# Tuning a minibinder against a hemerythrin-like protein

The target is a hemerythrin-like domain-containing protein from a Campylobacteraceae bacterium. Its binding site is a mostly helical surface, with aromatic and small nonpolar residues bordered by charged ones.

Target sequence: MREEQLPLVAVAEINNAHLEEMLMINRLEEAAERNDAETVSQMLGKLLEHTRSHFQEEEKRMEGSGYPAIREHKSEHERHLRELGFLQKHFDTHKDTKAVDVYIKGNLVAWFIHHTETMDKEAAEYMSQS

Starting minibinder, 93 residues: NELEKRLLKVLQKLLNKVRDEVAKLADDDIEEFFFDVRIDLLKYYHDVVKNADDDDDVEEIIKKFKKIAKKRLKEFKKVFKKKKKKKKKKKKQ

In silico complex, binder last:
């Protein structure tokens, strides 16, 4: 995923966290493509930790601004973190780098762009006005 | 390309059907099972797209998608029956 494909929102800190996340996804994808199970394990852990931290910061900002749709947004964050957890468990069990690769290509990138363009964009616009 | 777009639509439709079937059978959270099915289908999708040739075997590809999903659904039904210890459902898939 190239930087030009990354949707931007009205809160700079969110855009910075998303850029970092994009770079992590790209490194994870590259490691999975070359069947580097050790790097996949490490990078998957880092991605999950970064995603959790980023969601916590986003949610704190939404809470502080009184963003009305915060419950729906948090629910989607929780669903995504559970899904990344399923991927990590699947990899820990099977060491299946192909599974990680196809998940990134077929699910993760699309979710990341869509979530940014819909829920993050709406929240960021609300927060930037308050 | 158009083949990728068509196969992606078929994949999404099949995943929705699997989710509906599992919802009929389980009261519990099925997210992990559905995740595993999605992985199996995505693997086949990416293999097909990588090796795609413009031949007319799209129906055999779709049949293979359905077979993969059916196999996973059958496995889930066995595990769920054992767990619930209730009257068996004898539905054919």
């Amino acid at each position: 995923m190239r930087e030009e494909q990354l949707p931007l929102v009205a809160v700079a800190e969110i855009n910075n966290a998303h850029l970092e996340e994009m770079l992590m996804i790209n490194r994870l994808e590259e490691a999975a493509e070359r069947n580097d199970a050790e790097t996949v394990s490490q990078m998957l852990g880092k991605l999950l930790e970064h995603t959790r931290s980023h969601f916590q910061e986003e949610e704190k900002r939404m809470e502080g601004s009184g963003y009305p749709a915060i419950r729906e947004h948090k629910s989607e964050h929780e669903r995504h973190l559970r899904e990344l957890g399923f991927l990590q468990k699947h990899f820990d069990t099977h060491k299946d780098t192909k599974a990680v690769d196809v998940y990134i290509k077929g699910n993760l990138v699309a979710w990341f762009i869509h979530h940014t363009e819909t829920m993050d964009k709406e929240a960021a616009e609300y927060m930037s006005q308050s | 390309n158009e083949l990728e777009k068509r196969l992606l639509k078929v994949l999404q439709k099949l995943l929705n059907k699997v989710r509906d079937e599992v919802a009929k059978l389980a009261d519990d959270d099925i997210e992990e099972f559905f995740f595993d099915v999605r992985i199996d289908l995505l693997k086949y999708y990416h293999d097909v797209v990588k090796n795609a040739d413009d031949d007319d075997d799209v129906e055999e590809i779709i049949k293979k998608f359905k077979k993969i999903a059916k196999k996973r659904l059958k496995e889930f039904k066995k595990v769920f029956k054992k767990k619930k210890k209730k009257k068996k459902k004898k539905k054919k898939q």

All structures and binding effects here are computed, and none has been tested in the lab.

The binder starts with its second helix lying across the site, from target Arg82 and Phe86 at one end to Lys98 and Val102 at the other. Each variant is made from the best design so far, the baseline, and compared with it.

## L42I

Binder Leu42, in the second helix, rests on target Val102 and Gly106. What is the expected affinity change for the L42I variant?

A decrease. Ile42 keeps only the Val102 contact. Isoleucine branches close to the backbone, which may fit this helical position poorly.

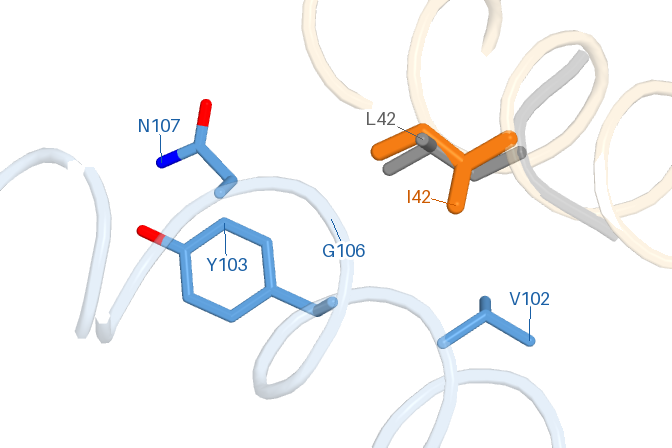
L42I beside target Val102, Tyr103, Gly106 and Asn107, with the old side chain gray, the new one orange and target residues blue. Each close-up shows one of several predicted models, with close polar atoms joined by dashes; the text counts only contacts that most of the models share.

## D47P

Further along the helix, binder Asp47 only grazes target Lys98. Gain, loss or no change from D47P?

A predicted loss. Pro47 makes no lasting contact, and binder His46 leaves target Val102, although binder Asp36 gains a hydrogen bond to target His90. Proline lacks a backbone amide hydrogen and probably distorts the helix.

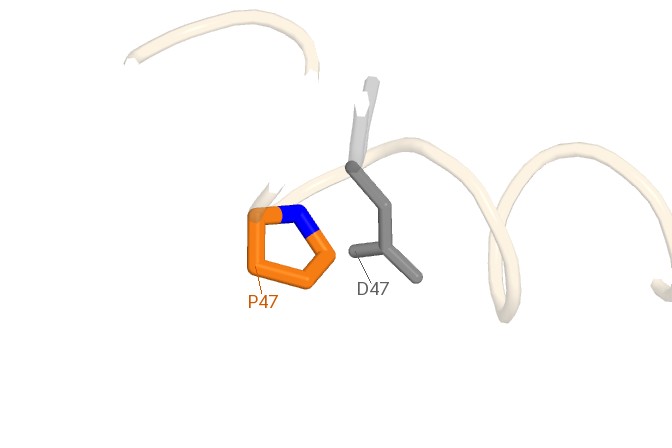
D47P, with the old binder overlaid on the new pose and no target residue close enough to draw.

## R38Y

Binder Arg38 forms a salt bridge with target Glu83 and a hydrogen bond to Asn107. Is the R38Y variant a stronger or weaker binder than the baseline?

Stronger, by prediction, and it becomes the baseline. Tyr38 gives up the salt bridge but still hydrogen-bonds to Asn107, and it lies against both that residue and target Tyr103. Binder Asp28 also pairs with target Arg82. The ring plausibly adds buried surface while preserving a polar contact.

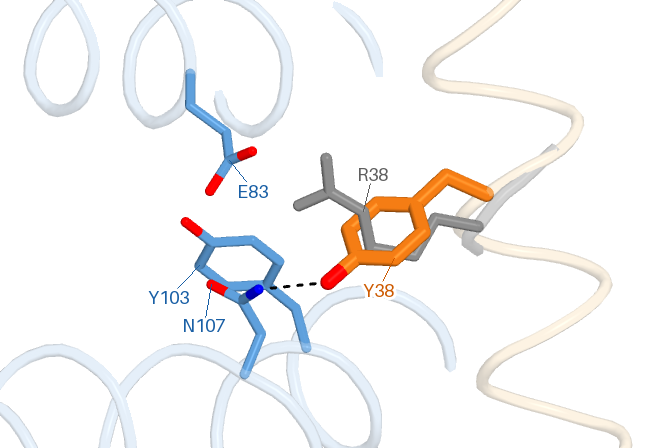
R38Y with target Glu83, Tyr103 and Asn107.

## L8Q/E31N

Binder Leu8, in the first helix, touches target Gly106, while binder Glu31 pairs with target Arg82 and leans on Phe86. How is affinity expected to change with L8Q/E31N?

It falls. Gln8 has no stable contact, Asn31 keeps only Phe86, and both salt bridges to Arg82 disappear. Lost charge pairing is a likely cause, though either substitution could contribute.

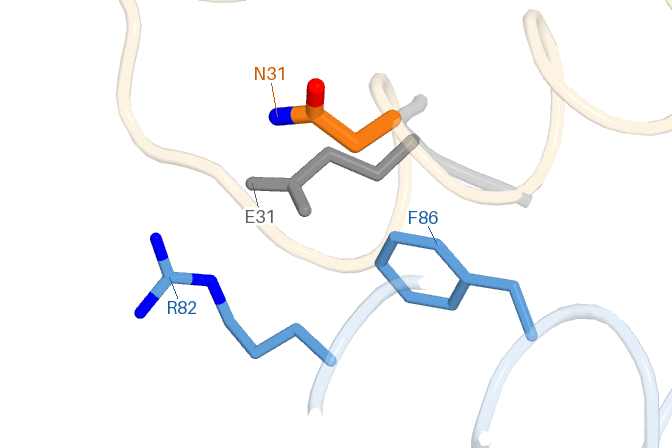
E31N with target Arg82 and Phe86.

## E31K/E32K/L42I/D47S

Binder Glu31 and Glu32 pair with target Arg82 and Lys89. Binder Leu42 now covers target Val102, Tyr103 and Gly106, and binder Asp47 skims target Lys98. Gain, loss or no change from replacing all four?

A large predicted loss, with no reliable binding arrangement. Placing lysines opposite two positive residues probably turns attraction into repulsion, and L42I is already unfavorable alone.

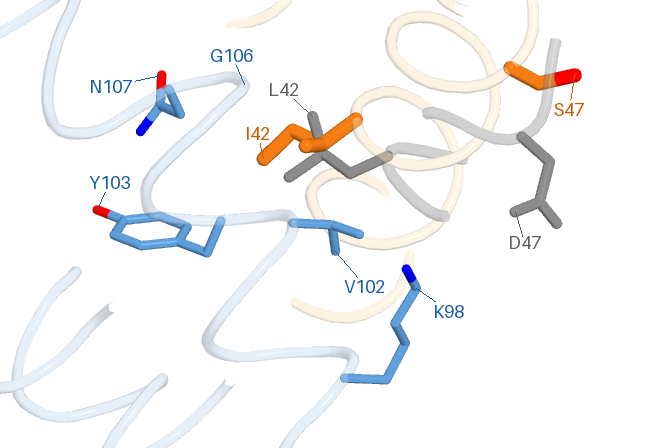
L42I and D47S with target Lys98, Val102, Tyr103 and Gly106.

## E32W/L42Y

Binder Glu32 lies on target Phe86 as well as pairing with Lys89, and binder Leu42 occupies the patch around target Val102. Does E32W/L42Y bind more strongly or more weakly than the baseline?

Much more weakly, in the model. Trp32 touches target Phe86, Lys89 and His90, and Tyr42 hydrogen-bonds to the backbone of target Gly106. These additions may not repay the lost salt bridge and the cost of fitting two bulky rings.

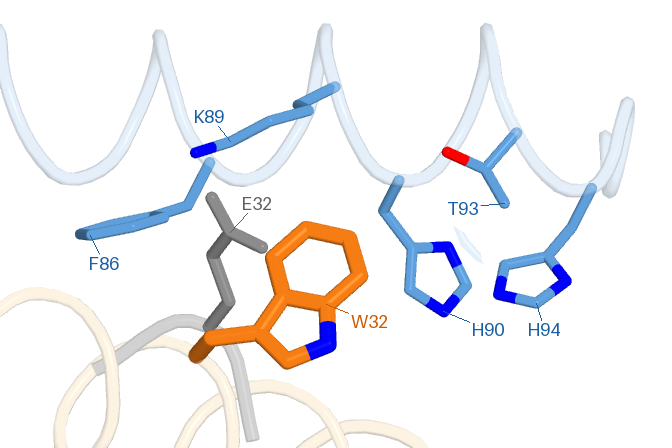
E32W with target Phe86, Lys89 and His90.

## K43Y

Binder Lys43 makes a salt bridge with target Asp96 and runs along Lys98, Ala99 and Val102. What affinity change is expected from K43Y?

A decrease. Tyr43 hydrogen-bonds to Asp96 and the Ala99 backbone but no longer reaches Val102. A flexible, positive side chain seems to suit this spot better than a neutral ring.

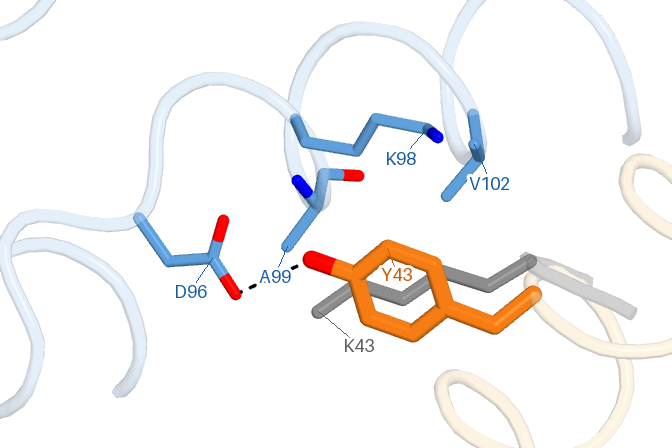
K43Y with target Asp96, Lys98, Ala99 and Val102.

## E32R/F35L/I39K/Y45F

Binder Phe35 nestles among target Glu83, Phe86, Leu87, His90 and Tyr103. Of its binder neighbors, Glu32 pairs with target Lys89, Ile39 touches target Ala99, and Tyr45 has no regular partner. Gain, loss or no change from E32R/F35L/I39K/Y45F?

A large computed loss, and the binder cannot be placed with confidence. Charge reversal, a missing ring and a lysine on nonpolar surface could all contribute.

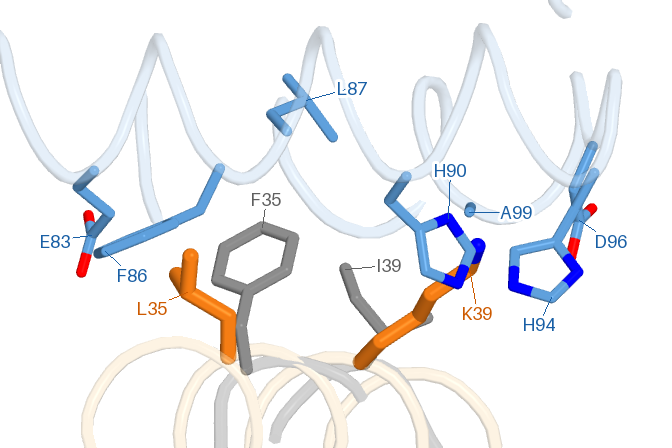
F35L and I39K, overlaid on the earlier design's pose, with target Phe86, Leu87, His90 and Ala99.

## L42A/K43Y/H46E/D47A

Binder Leu42, Lys43, His46 and Asp47 face the region around target Lys98 and Val102, with His46 hydrogen-bonded to Lys98. Is this variant stronger or weaker than the baseline?

It is predicted to be far weaker. Ala42 touches only Val102, Tyr43 trades the salt bridge with target Asp96 for a hydrogen bond, and Glu46 sits near target Asp101, where repulsion is likely. Binder Tyr38 also loses target Asn107, so the damage may have several sources.

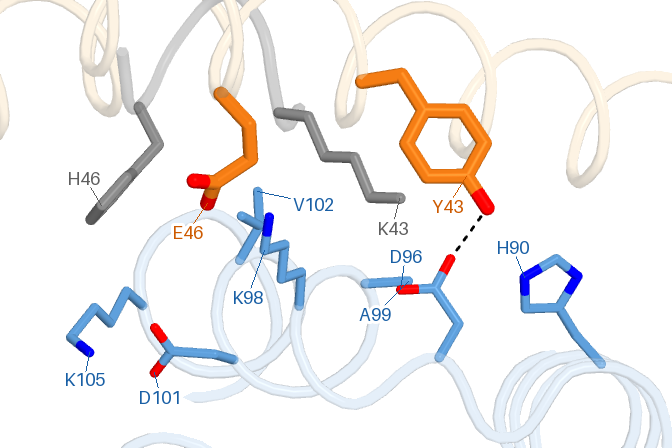
K43Y and H46E with target Asp96, Lys98, Asp101 and Val102.

## F35L

Binder Phe35 spans the site from target Glu83, Phe86, Leu87 and His90 across to Tyr103. What is the expected affinity change for F35L alone?

A large decrease. Leu35 retains only Phe86 and Leu87. Leucine is hydrophobic too, so the position apparently needs the reach and flat face of the ring.

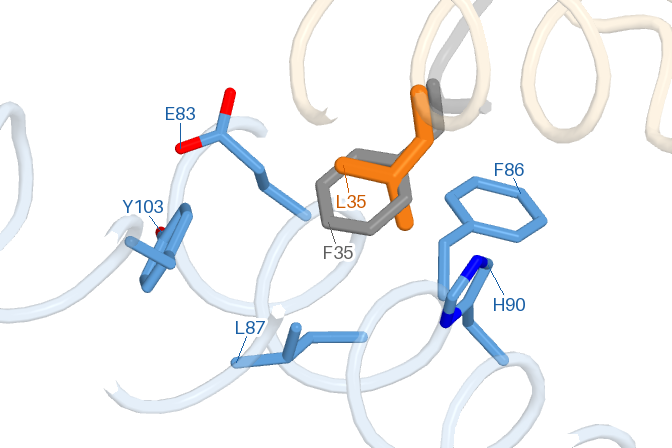
F35L with target Glu83, Phe86, Leu87, His90 and Tyr103.

## E31S/I39E/L42Y/H46D

Binder Glu31 pairs with target Arg82, binder Ile39 rests on target Ala99, and binder Leu42 and His46 share target Val102. Gain, loss or no change from these substitutions?

A large predicted loss, leaving no dependable pose. Plausible causes include removing the salt bridge and burying a carboxylate at position 39.

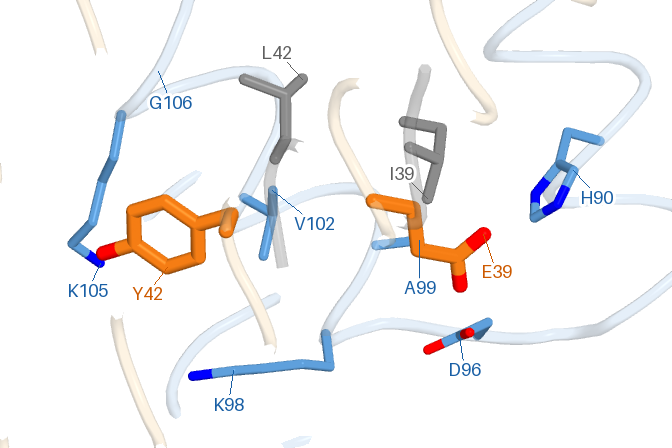
L42Y and I39E with target His90, Ala99, Val102 and Gly106.

## Q12R/D28E/D36L/Y38M

In the binder, Gln12 has no steady partner, loop residue Asp28 pairs with target Arg82, Asp36 brushes target His90, and Tyr38 engages target Tyr103 and Asn107. Is this variant a stronger or weaker binder?

Neither: it is predicted to be about on par, and the baseline stays. Met38 still lies against Tyr103 and Asn107 without the hydrogen bond, while Glu28 loses the salt bridge. This hints that packing matters most at position 38, though opposing effects could be canceling.

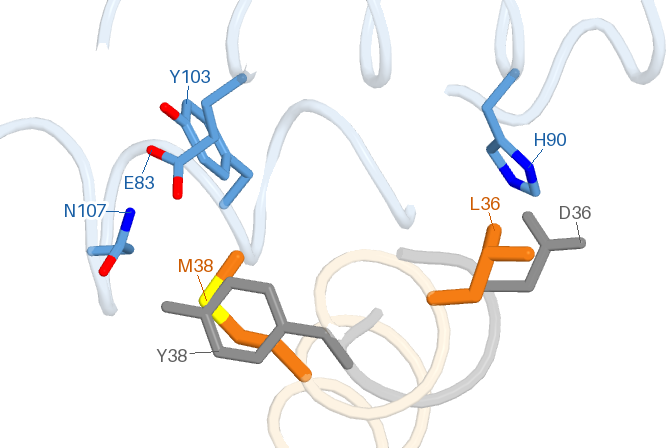
Y38M and D36L with target Glu83, His90, Tyr103 and Asn107.

## I39K

Binder Ile39 sits midway along the contact helix, against target Ala99. How is affinity expected to respond to I39K alone?

It drops sharply, and no trustworthy pose emerges. Lysine probably has to shed water to enter this nonpolar spot, a cost consistent with both earlier variants that put a charge here.

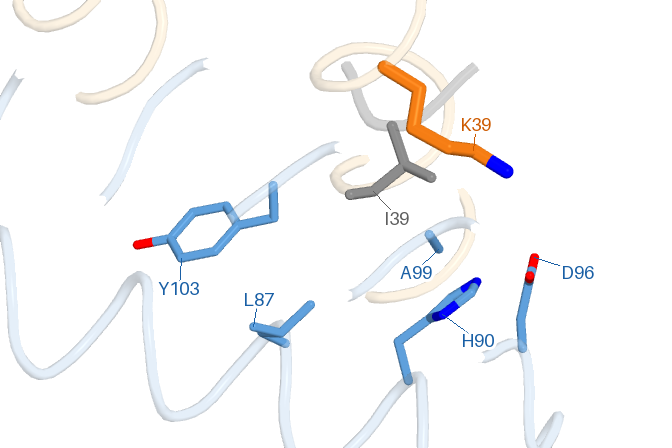
I39K with target Leu87, His90, Asp96, Ala99 and Tyr103.

## L8I/L42K

Binder Leu8 and Leu42 both touch target Gly106, and Leu42 also meets target Val102 and Tyr103. Gain, loss or no change from L8I/L42K?

A modeled loss. Ile8 loses steady contact, Lys42 only skims the surface, and binder Tyr38 comes off Tyr103. A charge likely suits this nonpolar patch poorly, but the two effects are not separated.

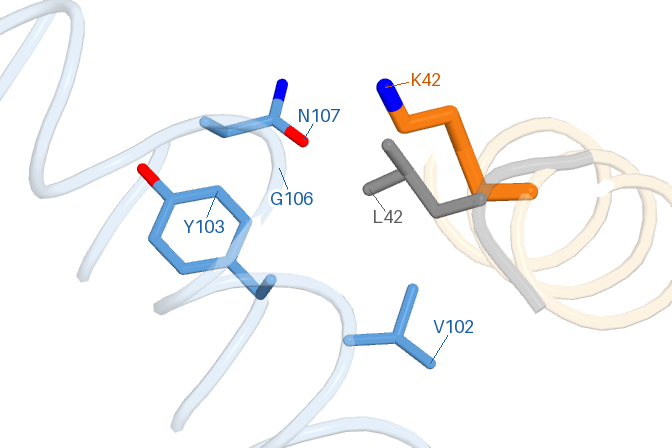
L42K with target Val102, Tyr103, Gly106 and Asn107.

## D20R/D36E

Binder Asp20, in the first helix, has no lasting target contact, and binder Asp36 just reaches target His90. Is D20R/D36E stronger or weaker than the baseline?

Stronger in the prediction, so both substitutions carry forward. Glu36 rests against His90 and hydrogen-bonds to it, while binder Phe35 loses its contact there. Glutamate's extra reach may explain the gain, although Arg20 could help through overall charge without touching the target.

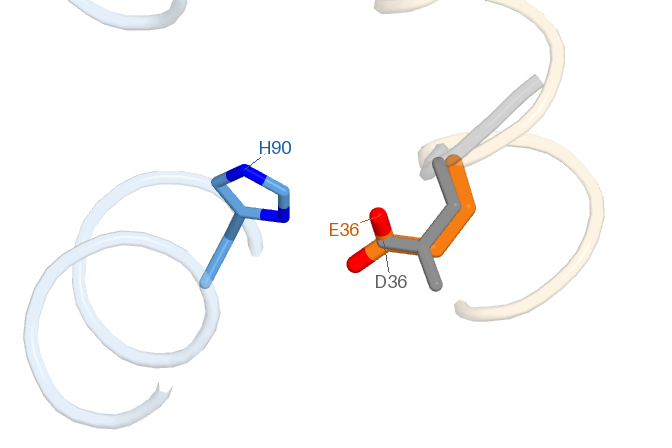
D36E with target His90.

## D28M/Y38K/L42F/K43Q

Binder Asp28 and Lys43 form salt bridges with target Arg82 and Asp96. Binder Tyr38 bonds to target Asn107, and binder Leu42 covers the patch at target Val102. What is the expected affinity change when all four are replaced?

A large decrease. Lys38 pairs with target Glu83, but both original salt bridges vanish and Phe42 touches only target Gly106. The new pairing presumably cannot offset the combined losses.

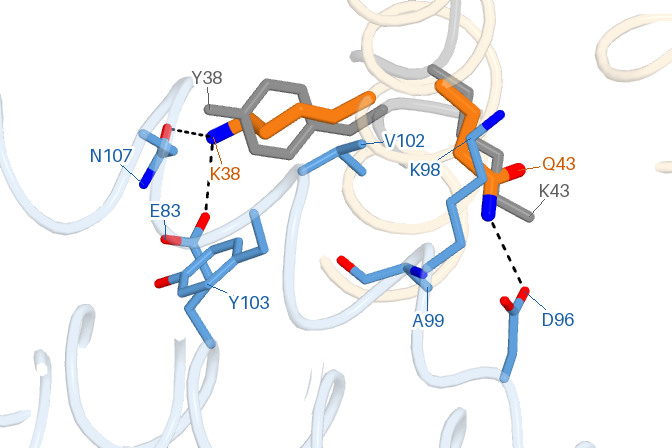
K43Q and Y38K with target Glu83, Asp96, Val102 and Asn107.

## D28G/F35L/E36L/L42A

Binder Asp28, Phe35, Glu36 and Leu42 meet the target around Arg82, Phe86, His90 and Val102, respectively. Gain, loss or no change from this set?

A large predicted loss, with the binder's placement uncertain. F35L is the leading suspect, since it is very costly by itself.

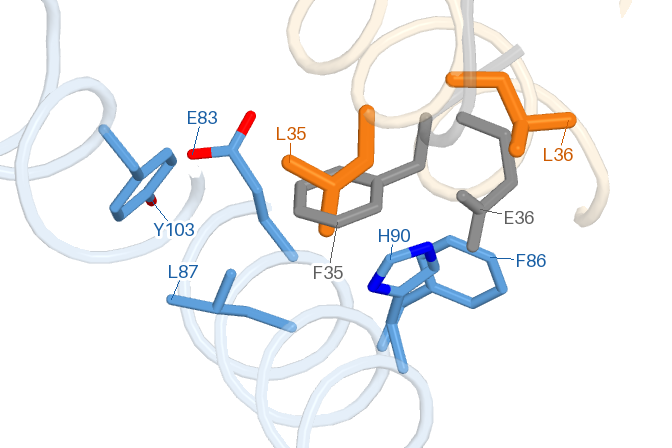
F35L and E36L with target Phe86, Leu87, His90 and Tyr103.

## D29K/E36L/L42A/H46S

Binder loop residue Asp29 has no regular partner. Binder Glu36 and His46 hydrogen-bond to target His90 and Lys98, and binder Leu42 lies on target Val102, Tyr103 and Gly106. Is this variant stronger or weaker than the baseline?

Stronger, as computed, and all four substitutions are kept. The new side chains touch little: Ala42 meets Val102, Ser46 grazes the surface, and Lys29 and Leu36 have no stable contacts.

The binder shifts, however. Its Arg19 gains a salt bridge with target Glu83 and a hydrogen bond to Asn107, and its Leu8 reaches target Lys105, while its Glu32 leaves target Lys89. Smaller side chains may let the first helix settle closer, but no single substitution can take the credit.

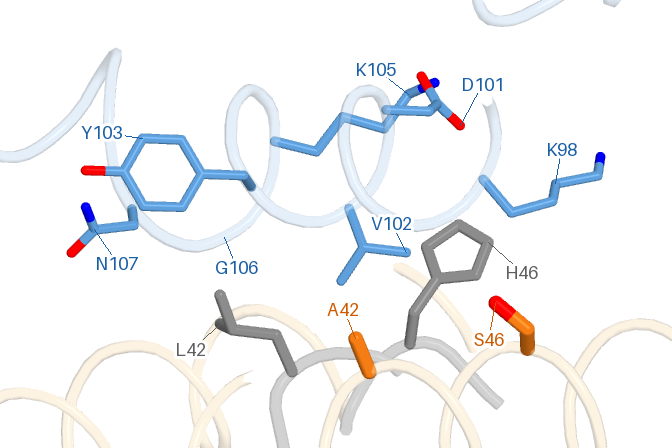
L42A and H46S with target Lys98, Val102, Tyr103, Lys105 and Gly106.

## N16Q

Binder Asn16, in the first helix, makes no consistent target contact. What is the expected affinity change for N16Q?

A decrease, so the baseline stands. Gln16 makes no consistent contact either, and the interface offers no clear explanation.

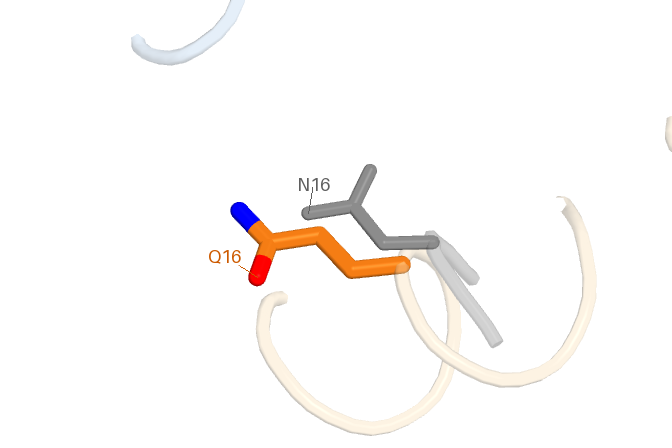
N16Q, with no target residue close enough to draw.

## The resulting design

The best design is the D29K/E36L/L42A/H46S variant, which differs from the start by D20R/D29K/D36L/R38Y/L42A/H46S. It is predicted to bind far better than the starting design, with a confidently modeled interface.

Final sequence: NELEKRLLKVLQKLLNKVRREVAKLADDKIEEFFFLVYIDLAKYYSDVVKNADDDDDVEEIIKKFKKIAKKRLKEFKKVFKKKKKKKKKKKKQ

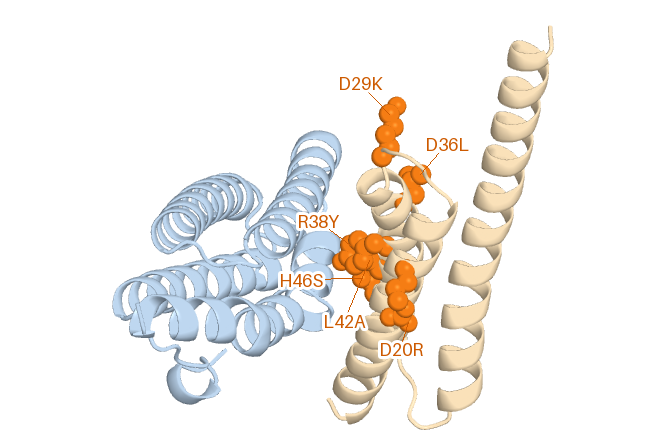
The whole final complex, with the target pale blue, the binder pale orange and side chains that differ from the start as orange spheres.

## What this target wants

The predictions favor an aromatic and nonpolar center on the binder's second helix. In the final pose, binder Phe35 lies on target Phe86, Leu87 and His90, and binder Ile39 also meets His90. Binder Tyr38 rests on target Val102 and Tyr103 and hydrogen-bonds to the target backbone. Position 35 appears to need its ring, 39 a nonpolar side chain, and 38 a large neutral one that packs well.

Around that center, they favor complementary charges: binder Glu31 against target Arg82, and binder Arg19 against target Glu83. Lysine is preferred to tyrosine at binder position 43, at least in the earlier pose. Positions 36 and 42 seem to depend on context, since the best design gives up a hydrogen bond at one and shrinks to alanine at the other as its first helix engages.

The modeled results argue against leucine at binder position 35, charge at 39, isoleucine at 42 and proline at 47. Positive residues at 31 and 32, and aromatic rings or lysine at 42, also look unfavorable, though that evidence comes only from combined substitutions.